Engineer: The target is peptidyl-tRNA hydrolase from Methanopyrus kandleri: MYKQVIVVRGDLKLSRGKLAAQVAHASLGAFLRAKESGAPVEEWLREGQKKVVLKCKDKEELLELHELAKRRGLPSFLVRDAGLTELEPGTVTCLGIGPEREEEIDRVTGDLPLLR

The starting antibody Fv, numbered sequentially along each chain, is: VH: QVQLQESGPGLVKPSQTLSLTCSFSGFKPSSNAYEEGWIRQPSGKGLEWLAYILENDDKYYNPSLKSRLTISKDTSKNQVSLKITSVTAADTAVYFCARNPTRGQWYWGQGTLVTVSS VL: DIQMTQSTSSLSASVGDRVTITCRASQRIRSQLAWYQQKPGKAVKLLIYYASDLASGVPSRFSGSGSGTDYTLTISSLQQEDFATYFCQQLFMLPATFGQGTKLEIK

Analyst: All structures and outcomes here are computed predictions, untested by experiment.

Engineer: Are the heavy-chain substitutions H:E55Y and H:T102D together favourable or unfavourable for binding?

Analyst: Strongly unfavourable, by prediction. H:Glu55 in CDR-H2 has no steady target contact, while H:Thr102 in CDR-H3 rests against the target's Arg72. The candidate cannot be placed reliably, so neither substitution can be singled out. The starting design remains the parent sequence.

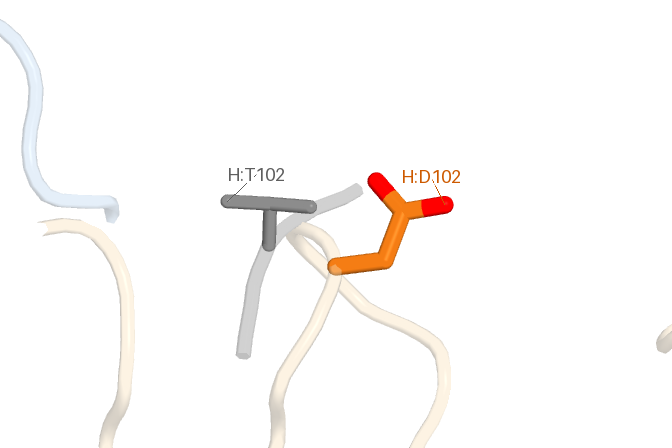
H:T102D is shown with the old binder overlaid on the new pose, old side chain gray and new orange, with no target residue near enough to appear in blue. Dashes in these pictures mark polar contacts in a single prediction; only those that persist from model to model count as bonds in the text.

Engineer: After H:G104D, how well does the antibody bind?

Analyst: Much less well, the prediction says, so the parent stays. H:Gly104 only grazes the target's Arg72, and with aspartate no dependable pose emerges. Glycine's small size or flexibility may matter to CDR-H3.

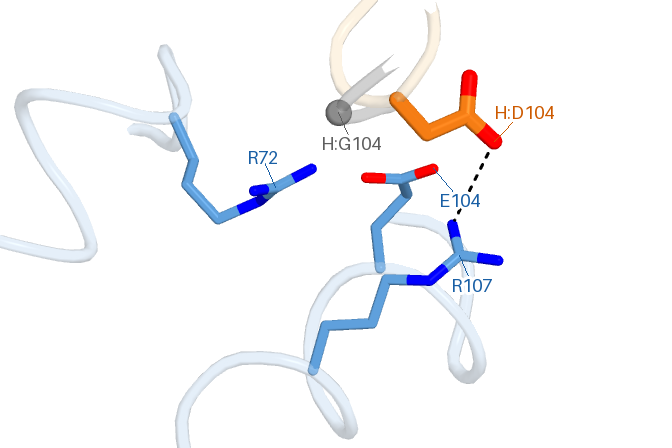
H:G104D is shown with target Arg72, Glu104 and Arg107, the old binder overlaid on the new pose.

Engineer: What's the verdict on L:F92Y, in the light chain?

Analyst: Favourable: predicted binding improves. L:Phe92 in CDR-L3 lies against target Glu64 and Leu68, and its backbone hydrogen-bonds to Arg71. Tyrosine keeps all this and adds a hydrogen bond to Glu64, so its hydroxyl probably explains the gain. This becomes the parent sequence.

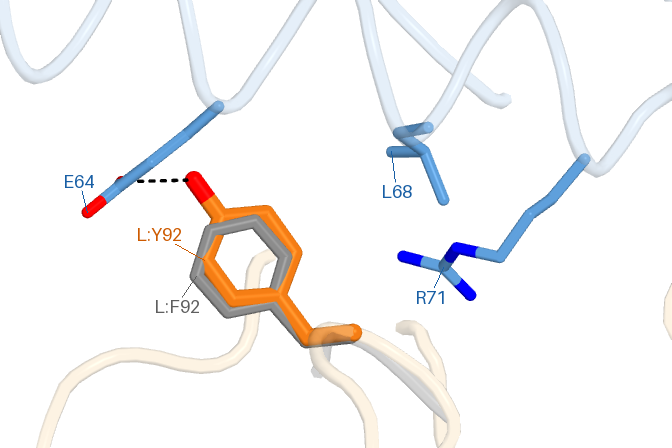
L:F92Y is shown with target Glu64, Leu68 and Arg71.

Engineer: Is H:T102D alone an upgrade or a downgrade?

Analyst: A slight predicted upgrade, and it is carried forward. In this parent, H:Thr102 only brushes target Arg71, Arg72 and Gly73; aspartate brushes just Arg72. A negative charge may suit those arginines, though no salt bridge appears.

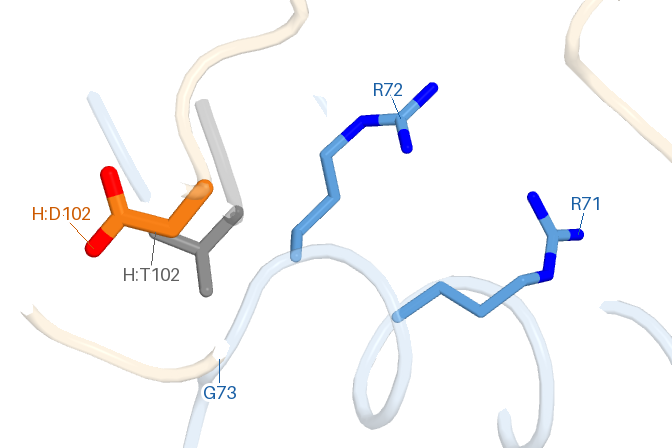
H:T102D is shown with target Arg71, Arg72 and Gly73.

Engineer: How does H:R103G rank against the parent sequence?

Analyst: Far below it in predicted binding. H:Arg103 in CDR-H3 lies against the target's Glu104 and forms a salt bridge with it. Glycine offers neither charge nor reach, which may be why the candidate finds no convincing placement. Arginine stays.

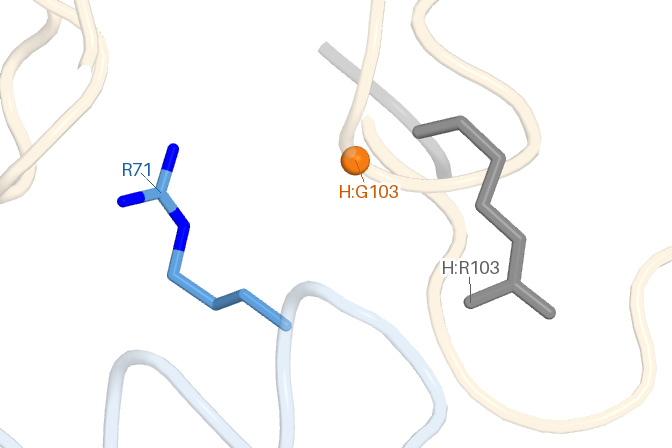
H:R103G is shown with target Arg71, the old binder overlaid on the new pose.

Engineer: Is H:P101E with H:G104D favourable or unfavourable?

Analyst: Unfavourable in the prediction, so both are dropped. Neither original residue has a steady target contact here, nor does H:Glu101. H:Asp104 gains salt bridges to target Arg72 and Arg107, and L:Arg28 gains one to Glu64, while H:Glu35 stops packing against Arg71. The contacts don't explain the decline; replacing proline and glycine together may disturb the loop's shape.

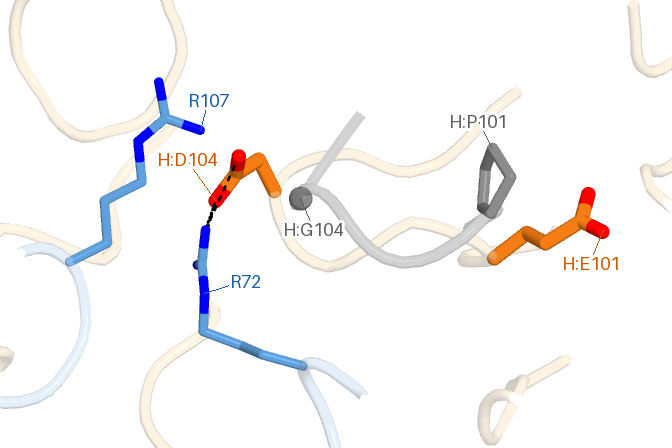
H:P101E and H:G104D are shown with target Arg72 and Arg107.

Engineer: After H:E55Y and L:L94I, how well does it bind?

Analyst: Better, by prediction, and both join the parent sequence. H:Tyr55 grazes target Lys70 and Gly73, where glutamate has no steady contact, and L:Ile94 touches Arg71 more lightly than leucine does. Elsewhere, H:Tyr60 gains a hydrogen bond to target Glu67 and L:Arg28 a salt bridge to Asp111, while H:Glu35 loses its packing against Arg71. The benefit may be indirect, and neither substitution is isolated. The first candidate's pair is now present too, so context seems to matter.

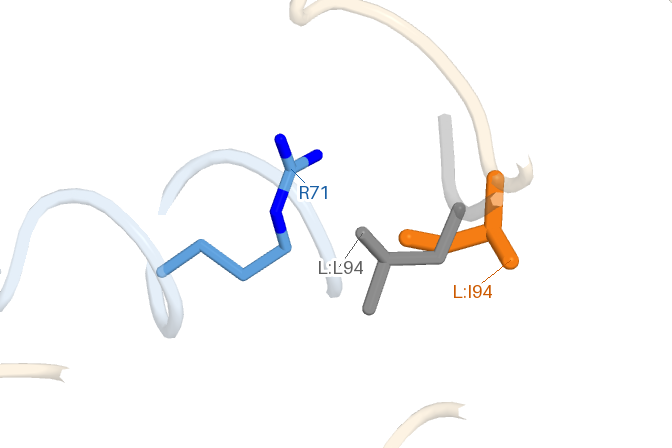
L:L94I is shown with target Arg71.

Engineer: What's the verdict on H:Q105I with L:Y92F?

Analyst: Unfavourable, with weaker predicted binding, so neither is kept. Neither H:Gln105 nor H:Ile105 steadily contacts the target. L:Phe92 keeps the ring's packing but loses the hydrogen bond to target Glu64. H:Tyr60 also loses its bond to Glu67, and L:Arg28 trades salt bridges with Glu61 and Asp111 for one with Glu64. This fits a useful tyrosine hydroxyl, though H:Q105I may contribute.

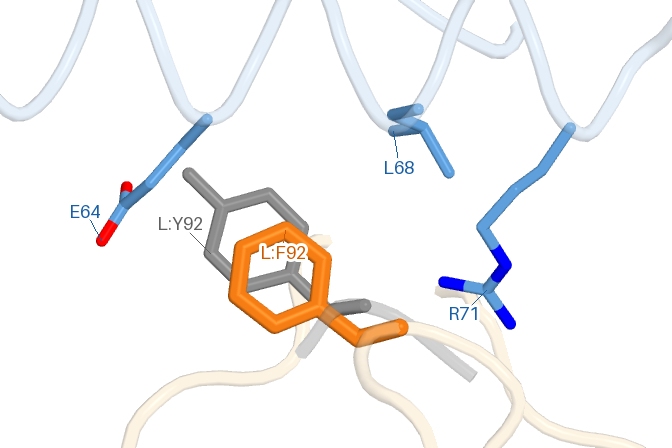
L:Y92F is shown with target Glu64, Leu68 and Arg71.

Engineer: Is H:N32R with H:R103G an upgrade or a downgrade?

Analyst: A large predicted downgrade, with no trustworthy pose. H:Asn32 in CDR-H1 only skims target Ser37. H:Arg103, however, now hydrogen-bonds to the target backbone at Arg72 and Gly73, pairs with Glu100 and rests against Glu104. Losing that network could suffice, leaving the effect of H:N32R unknown.

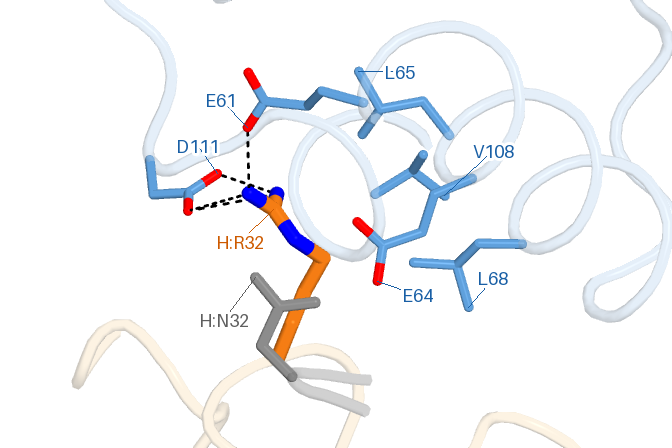
H:N32R is shown with target Glu61, Glu64, Leu65, Leu68, Val108 and Asp111, the old binder overlaid on the new pose.

Engineer: How does L:Q32H rank against the parent sequence?

Analyst: Below it in modelled binding, so glutamine stays. L:Gln32 in CDR-L1 sits against target Leu68 and hydrogen-bonds to Arg72 and the backbone of Arg107. Histidine keeps the Leu68 and backbone contacts and adds packing against Arg107, but loses the Arg72 bond. H:Arg103 and L:Arg28 also lose salt bridges to target Glu100 and Asp111, respectively. Glutamine's flexible amide may reach both partners more easily than a ring.

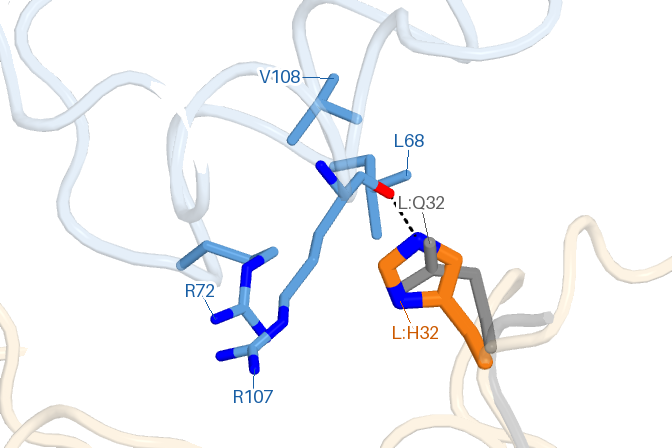
L:Q32H is shown with target Leu68, Arg72, Arg107 and Val108.

Engineer: Is H:R103A favourable or unfavourable?

Analyst: Predicted to be strongly unfavourable, without a reliable pose. A methyl group cannot replace arginine's bonds to target Glu100 and the backbone of Arg72 and Gly73. Since alanine fares like glycine, the missing side chain is a likelier cause than extra loop flexibility.

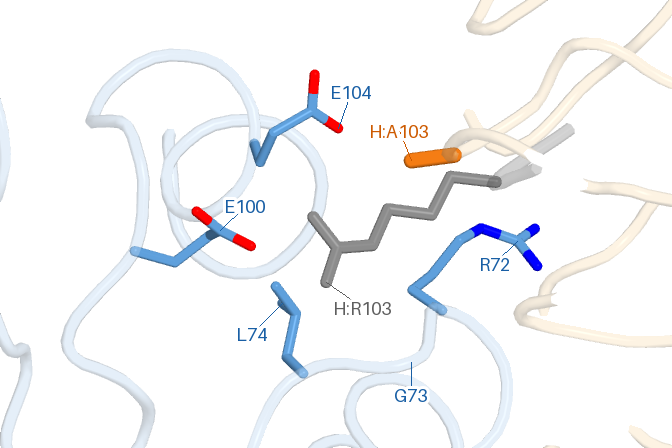
H:R103A is shown with target Arg72, Gly73, Leu74, Glu100 and Glu104.

Engineer: After L:M93Y, how well does it bind?

Analyst: It is expected to bind far less well, and methionine stays. L:Met93 in CDR-L3 nestles against target Glu64, which tyrosine hardly reaches. L:Arg30 also loses its packing against Leu65, although the heavy chain gains some at Lys70, Arg71 and Gly73. The bulky ring may shift the antibody where a flexible chain fits.

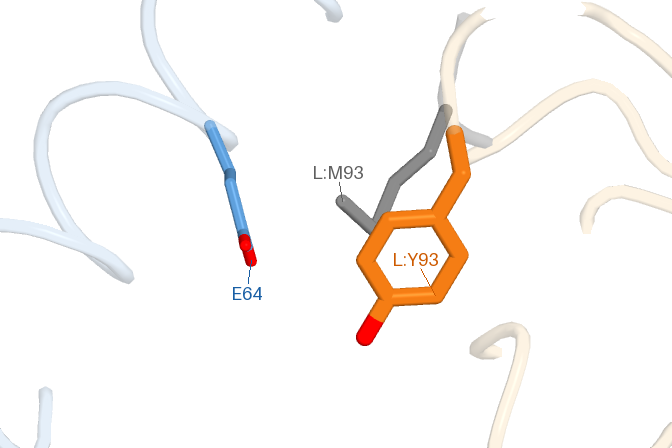
L:M93Y is shown with target Glu64.

Engineer: What's the verdict on H:R103G alone in the current parent?

Analyst: Unfavourable, with much weaker predicted binding and no settled placement. Arginine's contacts with target Arg72, Gly73, Glu100 and Glu104 apparently remain necessary, even with H:Tyr55 and L:Ile94 present.

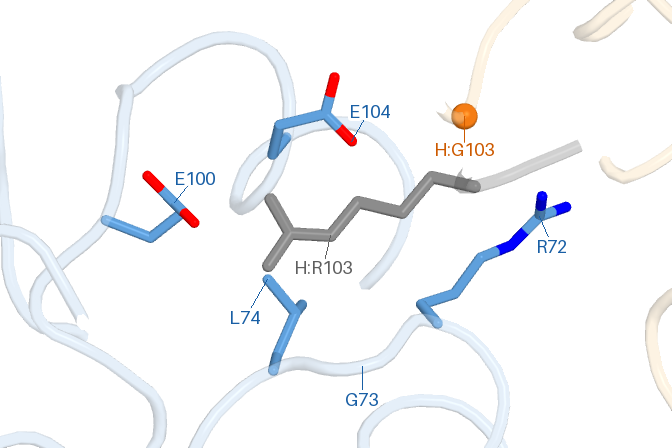
H:R103G is shown with target Arg72, Gly73, Leu74, Glu100 and Glu104.

Engineer: Is H:N32R with H:R103Q an upgrade or a downgrade?

Analyst: A steep predicted downgrade, and the pose is uncertain. Glutamine can hydrogen-bond, but it is shorter than arginine and lacks the charge to pair with target Glu100. That is a plausible cause, though replacing H:Asn32 beside target Ser37 confounds it.

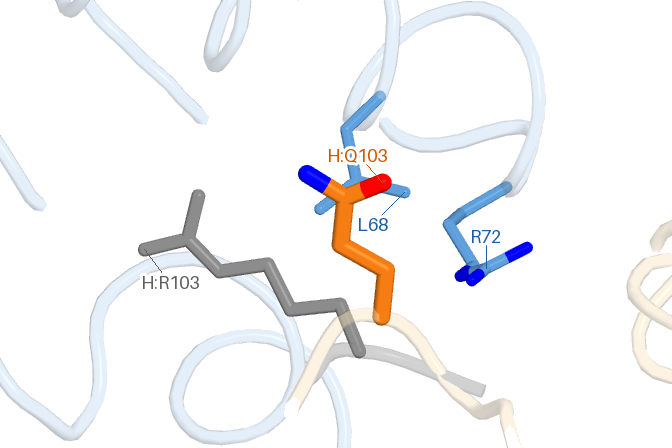
H:R103Q is shown with target Leu68 and Arg72, the old binder overlaid on the new pose.

Engineer: How does H:Y60K rank against the parent sequence?

Analyst: Far below it in computed binding. H:Tyr60 in CDR-H2 both leans on and hydrogen-bonds to target Glu67. Lysine could in principle pair with that acid, yet no credible pose results. It may lack the ring's fit, or be repelled by the target's nearby Lys70 and Arg71.

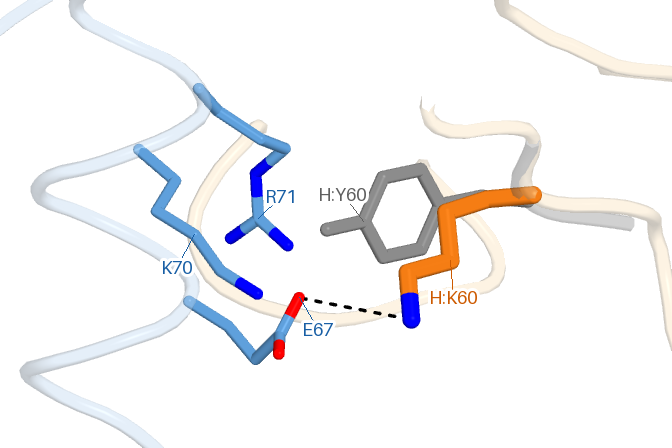
H:Y60K is shown with target Glu67, Lys70 and Arg71.

Engineer: Is H:R103G with L:Y92F favourable or unfavourable?

Analyst: Strongly unfavourable by prediction, with no dependable placement. The candidate removes both the arginine that pairs with target Glu100 and the hydroxyl that bonds to Glu64. H:R103G alone produces a large decline, so the share due to L:Y92F is unclear.

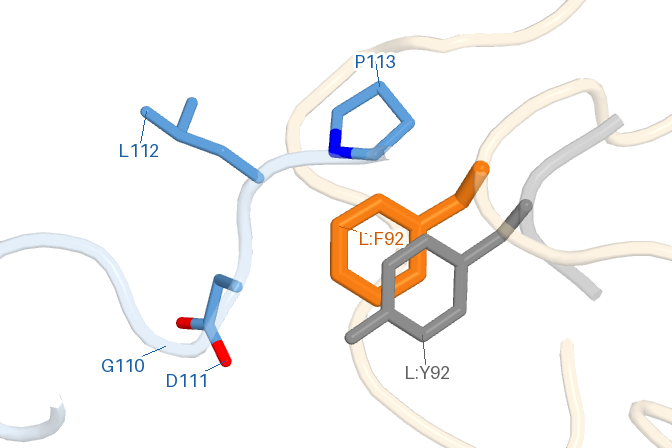
L:Y92F is shown with target Gly110, Asp111, Leu112 and Pro113, the old binder overlaid on the new pose.

Engineer: Which design is best overall?

Analyst: The one carrying H:E55Y, H:T102D, L:F92Y and L:L94I. Its predicted binding is far better than the starting design's, with moderate confidence in the interface: VH: QVQLQESGPGLVKPSQTLSLTCSFSGFKPSSNAYEEGWIRQPSGKGLEWLAYILYNDDKYYNPSLKSRLTISKDTSKNQVSLKITSVTAADTAVYFCARNPDRGQWYWGQGTLVTVSS VL: DIQMTQSTSSLSASVGDRVTITCRASQRIRSQLAWYQQKPGKAVKLLIYYASDLASGVPSRFSGSGSGTDYTLTISSLQQEDFATYFCQQLYMIPATFGQGTKLEIK

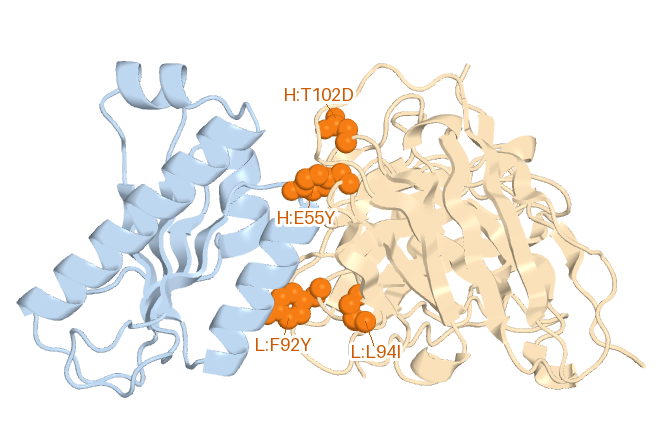
The final complex shows the target in pale blue and the binder in pale orange, with side chains that differ from the start as orange spheres.

Engineer: What does this target want from a binder?

Analyst: The predictions favour arginine at H:103, reaching target Glu100, Glu104 and the backbone of Arg72 and Gly73. They favour tyrosines that both pack and hydrogen-bond: L:Tyr92 at target Glu64 and H:Tyr60 at Glu67. They also prefer the amide of L:Gln32 between target Arg72 and Arg107, and flexible L:Met93 against Glu64.

Around these, L:Arg28 and L:Arg30 pair with target Glu61 and Asp111, L:Asp53 with Arg107, and H:Asp58 with Lys70, though no candidate varies those positions.

The predictions argue against short or neutral residues at H:103, lysine at H:60, histidine at L:32, tyrosine at L:93 and aspartate at H:104. They favour preserving these packed, hydrogen-bonded contacts over adding charge simply because an opposite charge lies nearby.